Editing a minibinder against a PRD domain-containing protein

The target was a PRD domain-containing protein from Bacillaceae.

Target sequence: MNKLEMNKKLTILLEGQIITKQAYDVTNQTYDFLAAKFNKEPIENSEMFWTHMCMALARIEKGEELEGPSQAVVDDIYQTPYMEEIKEVIEFVKDQLHHEFPKEEQDYFYLHLHGVMENNK

Starting binder sequence: SRRERRRLARAIFELVIELFSYFLEQQRKLERLENGGADPRDARILRIEVQSLERDIAYILPILAKMSQ

Predicted complex (target, then binder):
């Protein structure tokens, strides 16, 4: 998915009040961060990740609580060759947010990011 | 305007169809892993992805329903 295609979807979601302006902006900033990290555009097979990310950020901003995966599943999720790269992206997202990024949402975010790393490495 | 809102609702509906199609695809993969004797770790991870997709769909649907009135 190229950035223009992603922005078209994000604009629809923003106009529909499904996502917030912050979710829109941080998702766009994260696209640029990932594109630089992969040194390429488009970011292949990323459509579902961007859709998930912007909605997850909007839900967090609205104060929705989430039960996280069990500890065994969390341990499984974080055992990948992309751990350092994914952690860098999560820290970037944390730096852009004006609110907490709950660990449970970070665990789901890691999971979706792993799929993106698989498709672009 | 009402025409713009209806156009927006249709665009969001198309997005929901994409999400739901992907959710069904991942759910079928999960069923194969659970039934096929694959590594239990892979099944546990995919189950969490399926749950995450379910939350995304459940989040959009009530909003879309209101827009379509």
């Amino acid at each position: 998915m190229n950035k223009l295609e992603m922005n078209k979807k994000l604009t629809i979601l923003l106009e529909g009040q499904i996502i917030t302006k912050q979710a829109y902006d941080v998702t766009n900033q994260t696209y640029d961060f990932l594109a630089a990290k992969f040194n390429k555009e488009p970011i292949e097979n990323s459509e579902m990740f961007w859709t998930h990310m912007c909605m997850a950020l909007a839900r967090i901003e609205k104060g929705e609580e989430l039960e996280g995966p069990s500890q065994a599943v969390v341990d499984d999720i974080y055992q990948t060759p992309y751990m350092e790269e994914i952690k860098e992206v999560i820290e970037f997202v944390k730096d852009q947010l004006h609110h907490e990024f709950p660990k449970e949402e970070q665990d789901y975010f890691y999971l979706h990011l792993h799929g993106v790393m698989e498709n672009n490495k | 305007s009402r025409r713009e809102r209806r156009r927006l609702a249709r665009a969001i509906f198309e997005l929901v169809i994409e999400l739901f199609s992907y959710f069904l695809e991942q759910q079928r993969k999960l069923e194969r892993l659970e039934n096929g004797g694959a590594d239990p770790r892979d099944a546990r991870i995919l189950r969490i992805e399926v749950q995450s997709l379910e939350r995304d769909i459940a989040y959009i649907l009530p909003i879309l329903a209101k827009m379509s009135q």

All structures and binding outcomes here were computed, and none was measured experimentally.

Trial 1 made the edit I60L in the binder's second helix, where Ile60 rested against the target's Ile18 and Met55. Relative to the starting design, I60L gave a poorer predicted binder. Leucine reached the same partners, so its contacts did not explain the loss, though its different branching may have fitted less well. The starting design remained the template, meaning the best design so far.

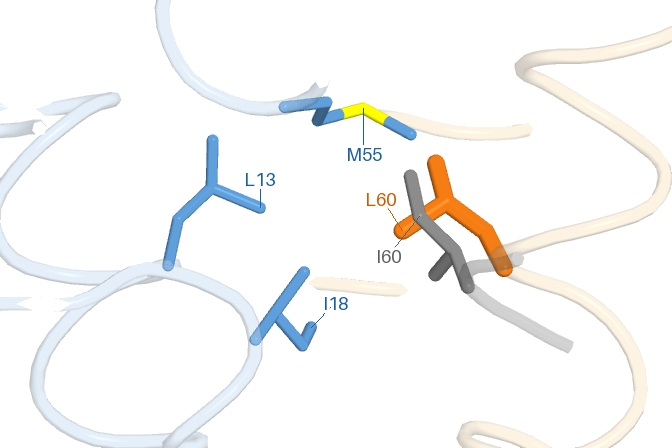
I60L beside target Leu13, Ile18 and Met55, with the old side chain gray, the new one orange and target residues blue. In every panel, a dashed line is a polar contact in that particular model; only those that persist from model to model count as bonds in the text.

Trial 2 introduced D56E on the same helix. Asp56 had touched the target's His52 and Met55, with a hydrogen bond to His52 and a salt bridge to Arg59. In models of the complex, the variant bound more favorably than the template and took its place. Glutamate gave up the salt bridge, kept the other contacts and reached target Thr51. Its extra methylene probably extended the packing while preserving the hydrogen bond.

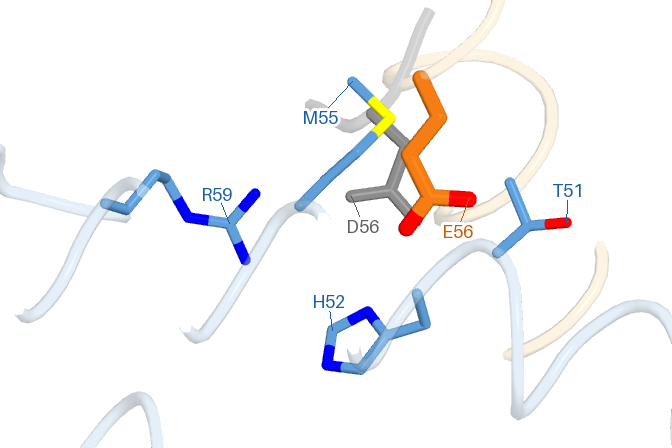
D56E with target Thr51, His52, Met55 and Arg59.

Trial 3 concerned E49L, at a second-helix glutamate lying against the target's Met48, Leu111 and His112. The edit did not appreciably change predicted binding and was not kept. Leucine met the same residues, suggesting that this partly hydrophobic patch did not require a charge.

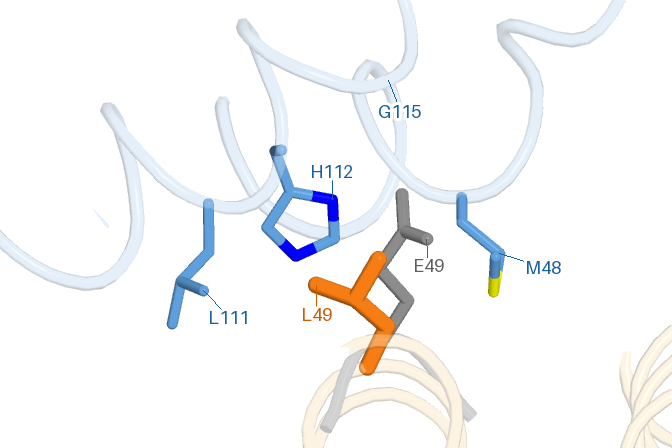
E49L with target Met48, Leu111, His112 and Gly115.

Trial 4 moved to the first helix with A11V, where Ala11 touched the target's Ile12. Following the edit, predicted binding was essentially unaltered, and alanine stayed. The larger valine found no additional partner.

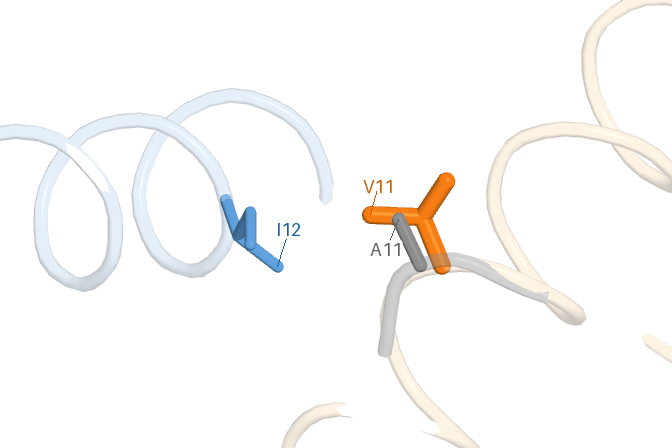
A11V beside target Ile12.

Trial 5 combined Q26I, R44K, I48V and E56I. The binder's Gln26 had touched target Met48, Arg44 had paired with target Asp76, Ile48 had nestled against target Val73, Tyr108 and Leu111, and Glu56 had hydrogen-bonded to target His52. The variant was predicted to perform worse than the template. Lys44 and Val48 retained the old partners, but Ile26 had no lasting contact, and Ile56 packed without the hydrogen bond. Losing that bond was a plausible cost, although no edit was isolated.

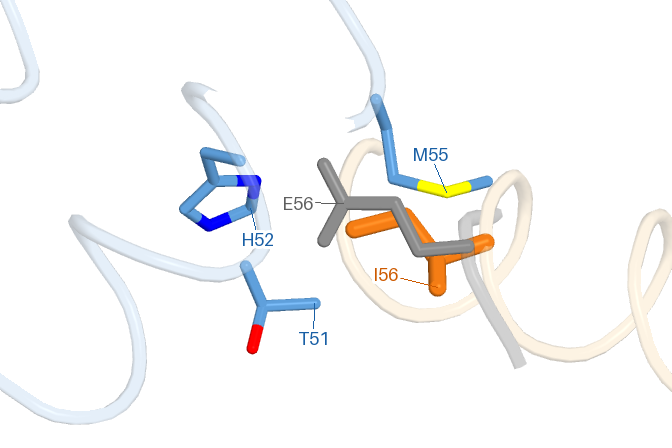
E56I with target Thr51, His52 and Met55.

Trial 6 tried E49H, again replacing the glutamate beside the target's Met48, Leu111 and His112. In terms of predicted binding, this was a step backward from the template. Histidine kept only Leu111. Its rigid ring may have been unable to follow a surface that both glutamate and leucine covered.

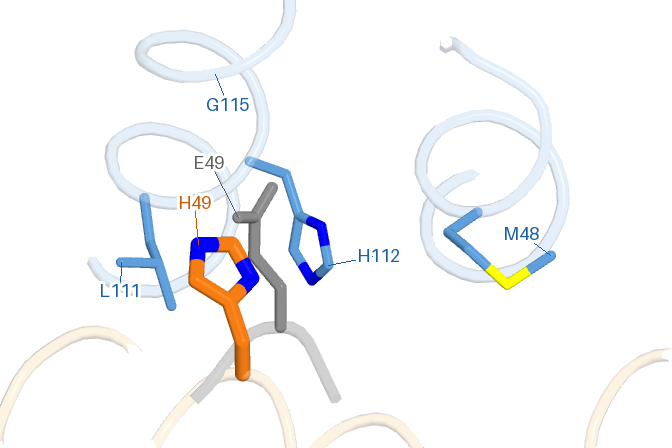
E49H among target Met48, Leu111, His112 and Gly115.

Trial 7 made Y22F in the first helix, where Tyr22 leaned on the target's Glu47 and Met48. Relative to the template, the edit gave an equivalent predicted binder and was not adopted. Phenylalanine preserved those contacts, so the hydroxyl appeared dispensable.

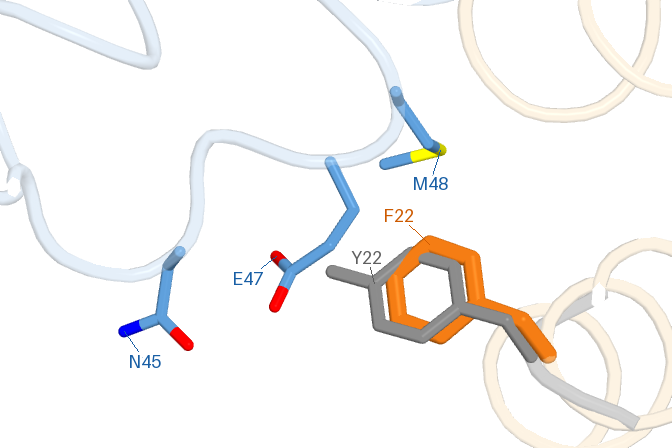
Y22F with target Asn45, Glu47 and Met48.

Trial 8 introduced R41S in the second helix. Arg41 had lain against the target's Asp76 and hydrogen-bonded to its Gln79. In the modeled complex, the variant bound less favorably than the template. Serine lost the hydrogen bond and only grazed Asp76, probably because it was too short to span the gap.

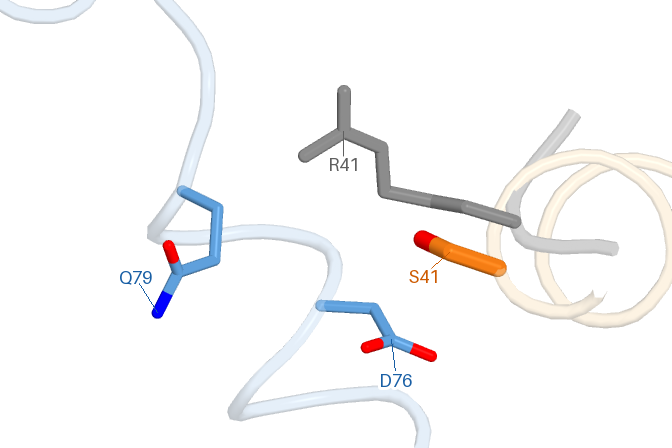
R41S with target Asp76 and Gln79.

Trial 9 brought together R41K, R44E, R55Y and I60D. The binder's Arg41 and Arg44 had engaged target Asp76, Arg55 had touched target Leu66, and Ile60 had covered target Ile18 and Met55. These edits hurt predicted binding severely. No reliable binding arrangement emerged, so new contacts could not be assigned. Placing one carboxylate near Asp76 and another on a hydrophobic patch was plausibly costly, but the individual effects were unknown.

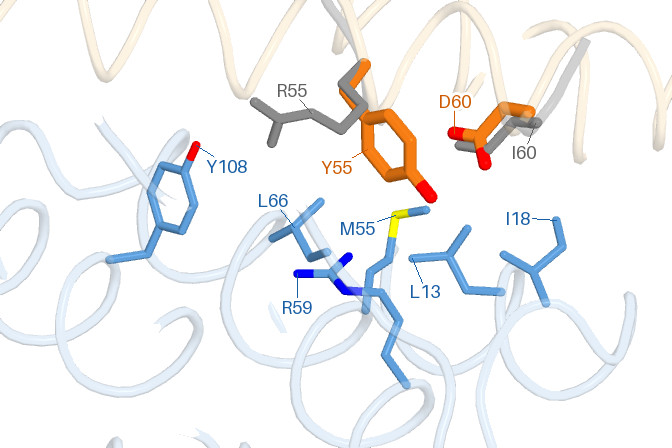
I60D and R55Y laid onto the template's pose, with target Leu13, Ile18, Met55, Arg59, Leu66 and Tyr108.

Trial 10 tested I48H, at the second-helix isoleucine contacting the target's Val73, Tyr108 and Leu111. Following the edit, computed binding was about the same, and the template stood. Histidine lost Tyr108 but added packing with target Pro69 and a hydrogen bond to the backbone of target Ser70. These changes may have offset each other.

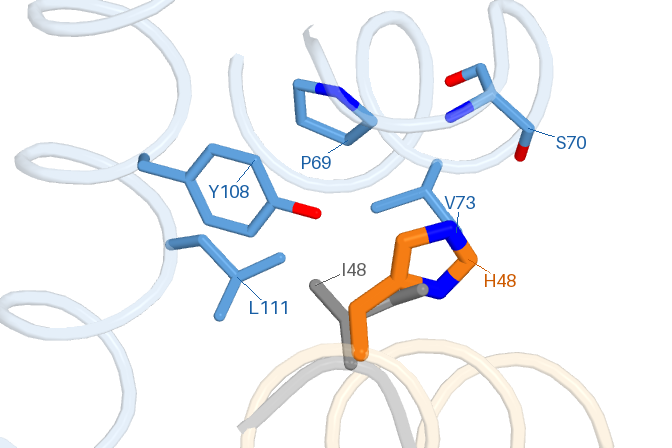
I48H with target Pro69, Ser70, Val73, Tyr108 and Leu111.

Trial 11 made I60W, replacing the isoleucine over the target's Ile18 and Met55. Against the target, the variant was predicted to perform far worse than the template. Tryptophan still touched those residues, but the binder shifted, and its first helix lost contacts with target Lys9, Ile12 and Glu15. The bulky indole probably could not fit without disturbing the neighboring interface.

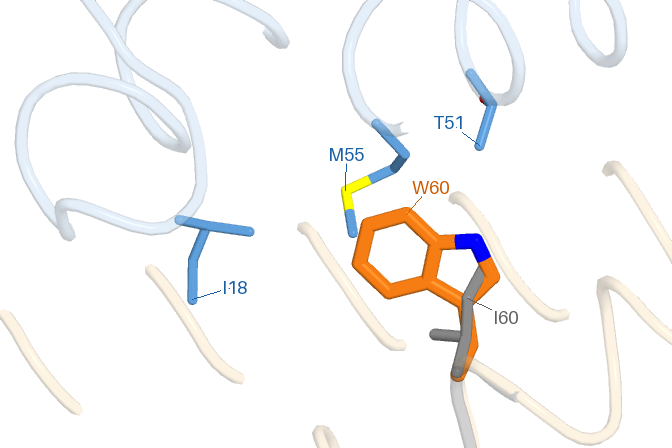
I60W with target Ile18, Thr51 and Met55, the old binder laid onto the new pose.

Trial 12 tried I48L, at the isoleucine facing the target's Val73, Tyr108 and Leu111. For predicted binding, this was a step down from the template. Like histidine, leucine lost Tyr108, but it gained no partner of its own in exchange, which may explain their different outcomes.

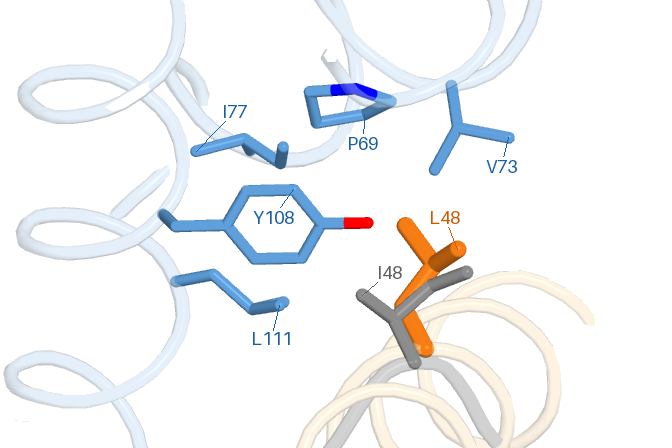
I48L with target Pro69, Val73, Ile77, Tyr108 and Leu111.

Trial 13 introduced E56Q. Glu56 had stretched across the target's Thr51, His52 and Met55 and hydrogen-bonded to the histidine. Relative to the template, the edit made a poorer predicted binder. Glutamine lost both that bond and the Thr51 contact. Since it is close to glutamate in size, the carboxylate seemed to matter as well as the reach.

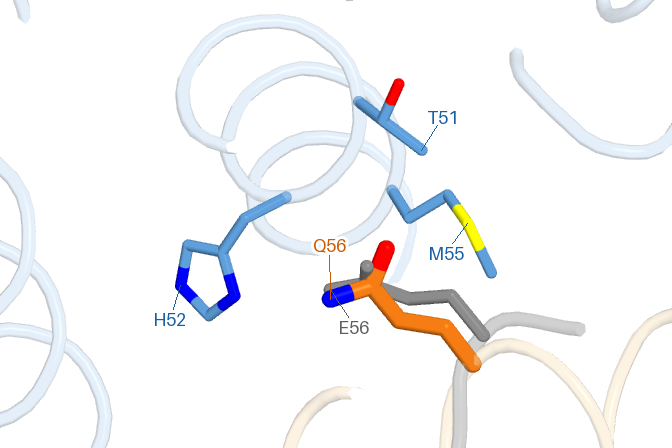
E56Q beside target Thr51, His52 and Met55.

Trial 14 combined Y22N, D42A, A58Q and M67I. The binder's Tyr22 had touched target Glu47 and Met48, and Met67 had touched target Gly16, while its Asp42 and Ala58 had no consistent partners. In models of the complex, the variant bound more favorably than the template, and all four edits were carried forward. Asn22 and Ile67 only brushed the old partners, and Ala42 and Gln58 stayed out of regular contact. Elsewhere, binder Ile45 gained target Ile77, while it and binder Glu49 lost target Leu111. The contacts did not explain the gain, and no single edit could be credited.

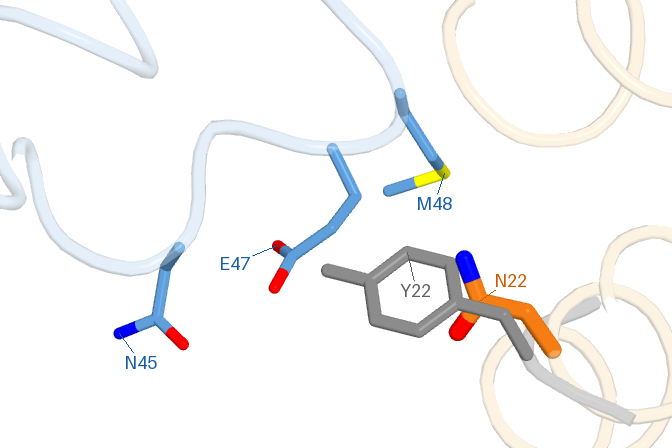
Y22N with target Asn45, Glu47 and Met48.

Trial 15 turned to A11N, at the alanine beside the target's Ile12. The edit made no clear difference to predicted binding and was set aside. Asparagine kept the contact, as valine had, suggesting that modest polar and nonpolar side chains both fitted.

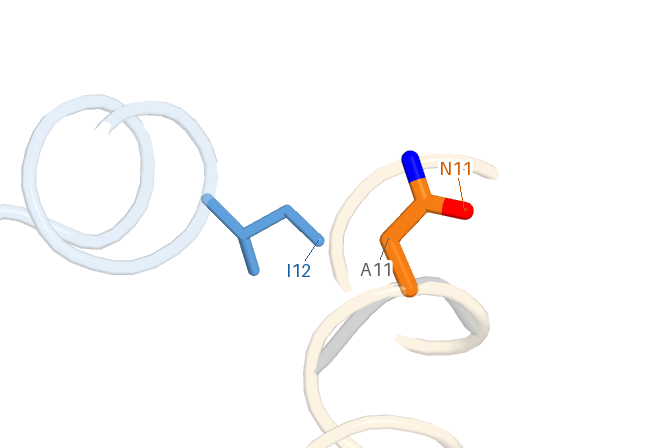
A11N beside target Ile12.

Trial 16 made R41L. In this template, Arg41 hydrogen-bonded to the backbone of the target's Asp76. Following the edit, modeled binding was effectively unaltered, and arginine was retained. Leucine packed against Asp76 instead. Taken with the earlier serine result, this suggested that enough bulk to reach the target mattered more than positive charge.

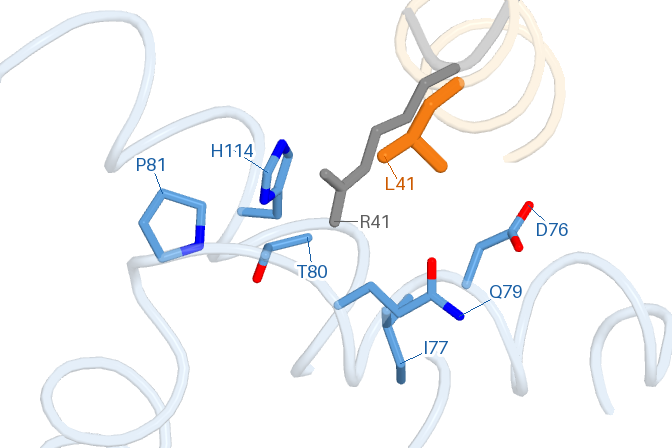
R41L with target Asp76, Ile77, Gln79, Thr80, Pro81 and His114.

Trial 17 joined A11V, R41N, E49A and E56M. The old residues had contacted, respectively, the target's Ile12, its Asp76 backbone, its Met48 and His112, and its patch around His52. The variant was predicted to perform far worse than the template and could not be placed reliably on the target. Methionine could not reproduce glutamate's hydrogen bonding, and the shorter Asn41 and Ala49 may have sacrificed packing. A11V alone had been neutral earlier, but the other effects could not be separated.

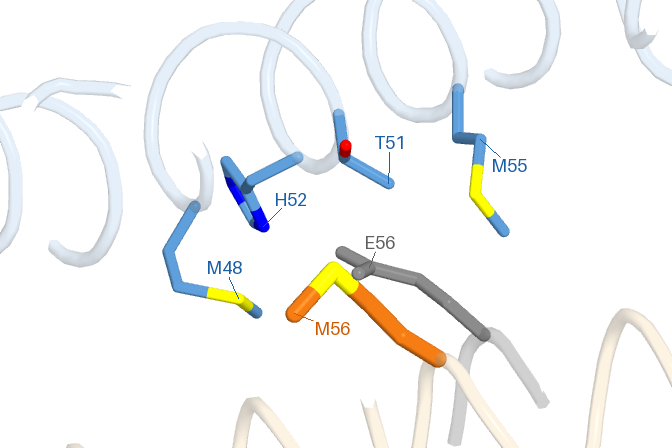
E56M with target Met48, Thr51, His52 and Met55.

Trial 18 combined A11L, N22F, I45H and I63T. The binder's Ala11 had touched target Ile12, Asn22 had skimmed target Glu47 and Met48, Ile45 had met target Ile77 and His114, and Ile63 had rested on target Ile18. In terms of predicted binding, the set was neither a gain nor a loss, and it was not kept. Leu11 and Thr63 preserved their contacts, Phe22 restored fuller packing, and His45 touched its neighbors only lightly. The edits may have been individually mild or mutually compensating.

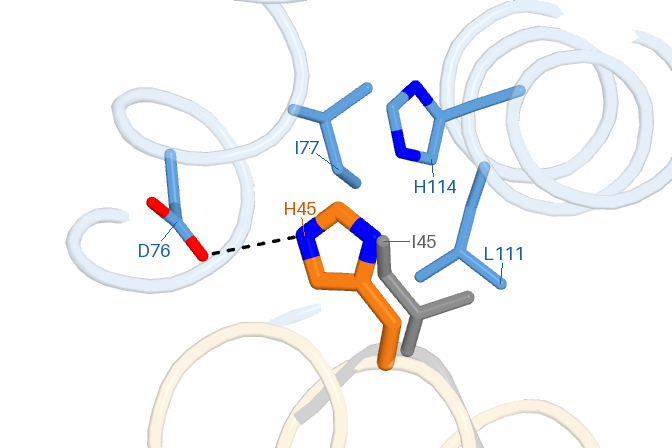
I45H with target Asp76, Ile77, Leu111 and His114.

Trial 19 made L8I, R41E, I48K and Y59F. The binder's Leu8 had contacted target Glu15 and Gly16, Arg41 the backbone of target Asp76, Ile48 the target's Val73, Tyr108 and Leu111, and Tyr59 its Ile18 and Met55. Relative to the template, these edits gave a much poorer predicted binder. Phe59 kept its partners, but Ile8 lost target Gly16, Lys48 lost target Tyr108, and Glu41 brought a negative charge close to target Asp76. Repulsion and a lysine on a hydrophobic surface were plausible causes, though neither was tested alone.

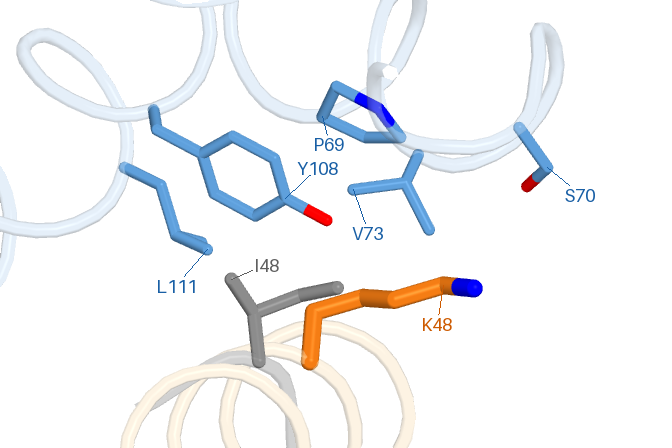
I48K with target Pro69, Ser70, Val73, Tyr108 and Leu111.

The best design overall came from trial 14. It carried Y22N, D42A, D56E, A58Q and M67I and was predicted to bind better than the starting design.

Final binder sequence: SRRERRRLARAIFELVIELFSNFLEQQRKLERLENGGADPRAARILRIEVQSLEREIQYILPILAKISQ

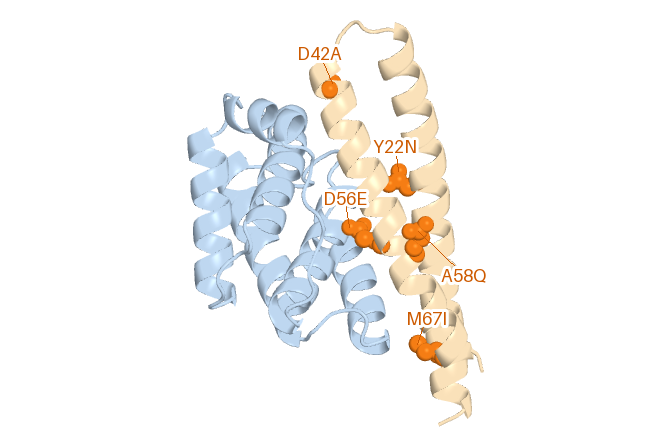
The whole final complex, with the target pale blue, the binder pale orange and side chains that differ from the start as orange spheres.

The predictions favored a largely hydrophobic interface around a well-placed glutamate. At binder position 56, glutamate reached target Thr51 while hydrogen-bonding to His52, and it outperformed both aspartate and glutamine. Isoleucine was preferred at position 60, covering target Ile18 and Met55 alongside binder Tyr59. Isoleucine also suited position 48, against target Val73, Tyr108 and Leu111, although histidine matched it through other contacts. Position 49 accepted glutamate or leucine, and position 41 accepted arginine or leucine.

The binder's Leu8, Ile12 and Leu15 packed along the target's Lys9 to Ile18 stretch, while its Glu18 and Arg44 formed salt bridges to target Lys9 and Asp76, though none of these was edited alone. Binder positions 11 and 22 appeared tolerant. The predictions argued against leucine at 48 or 60, histidine at 49, serine at 41 and especially tryptophan at 60. Less certainly, because the evidence came from combined edits, they disfavored nonpolar residues at 56, acidic residues facing target Asp76, and charges at 48 or 60.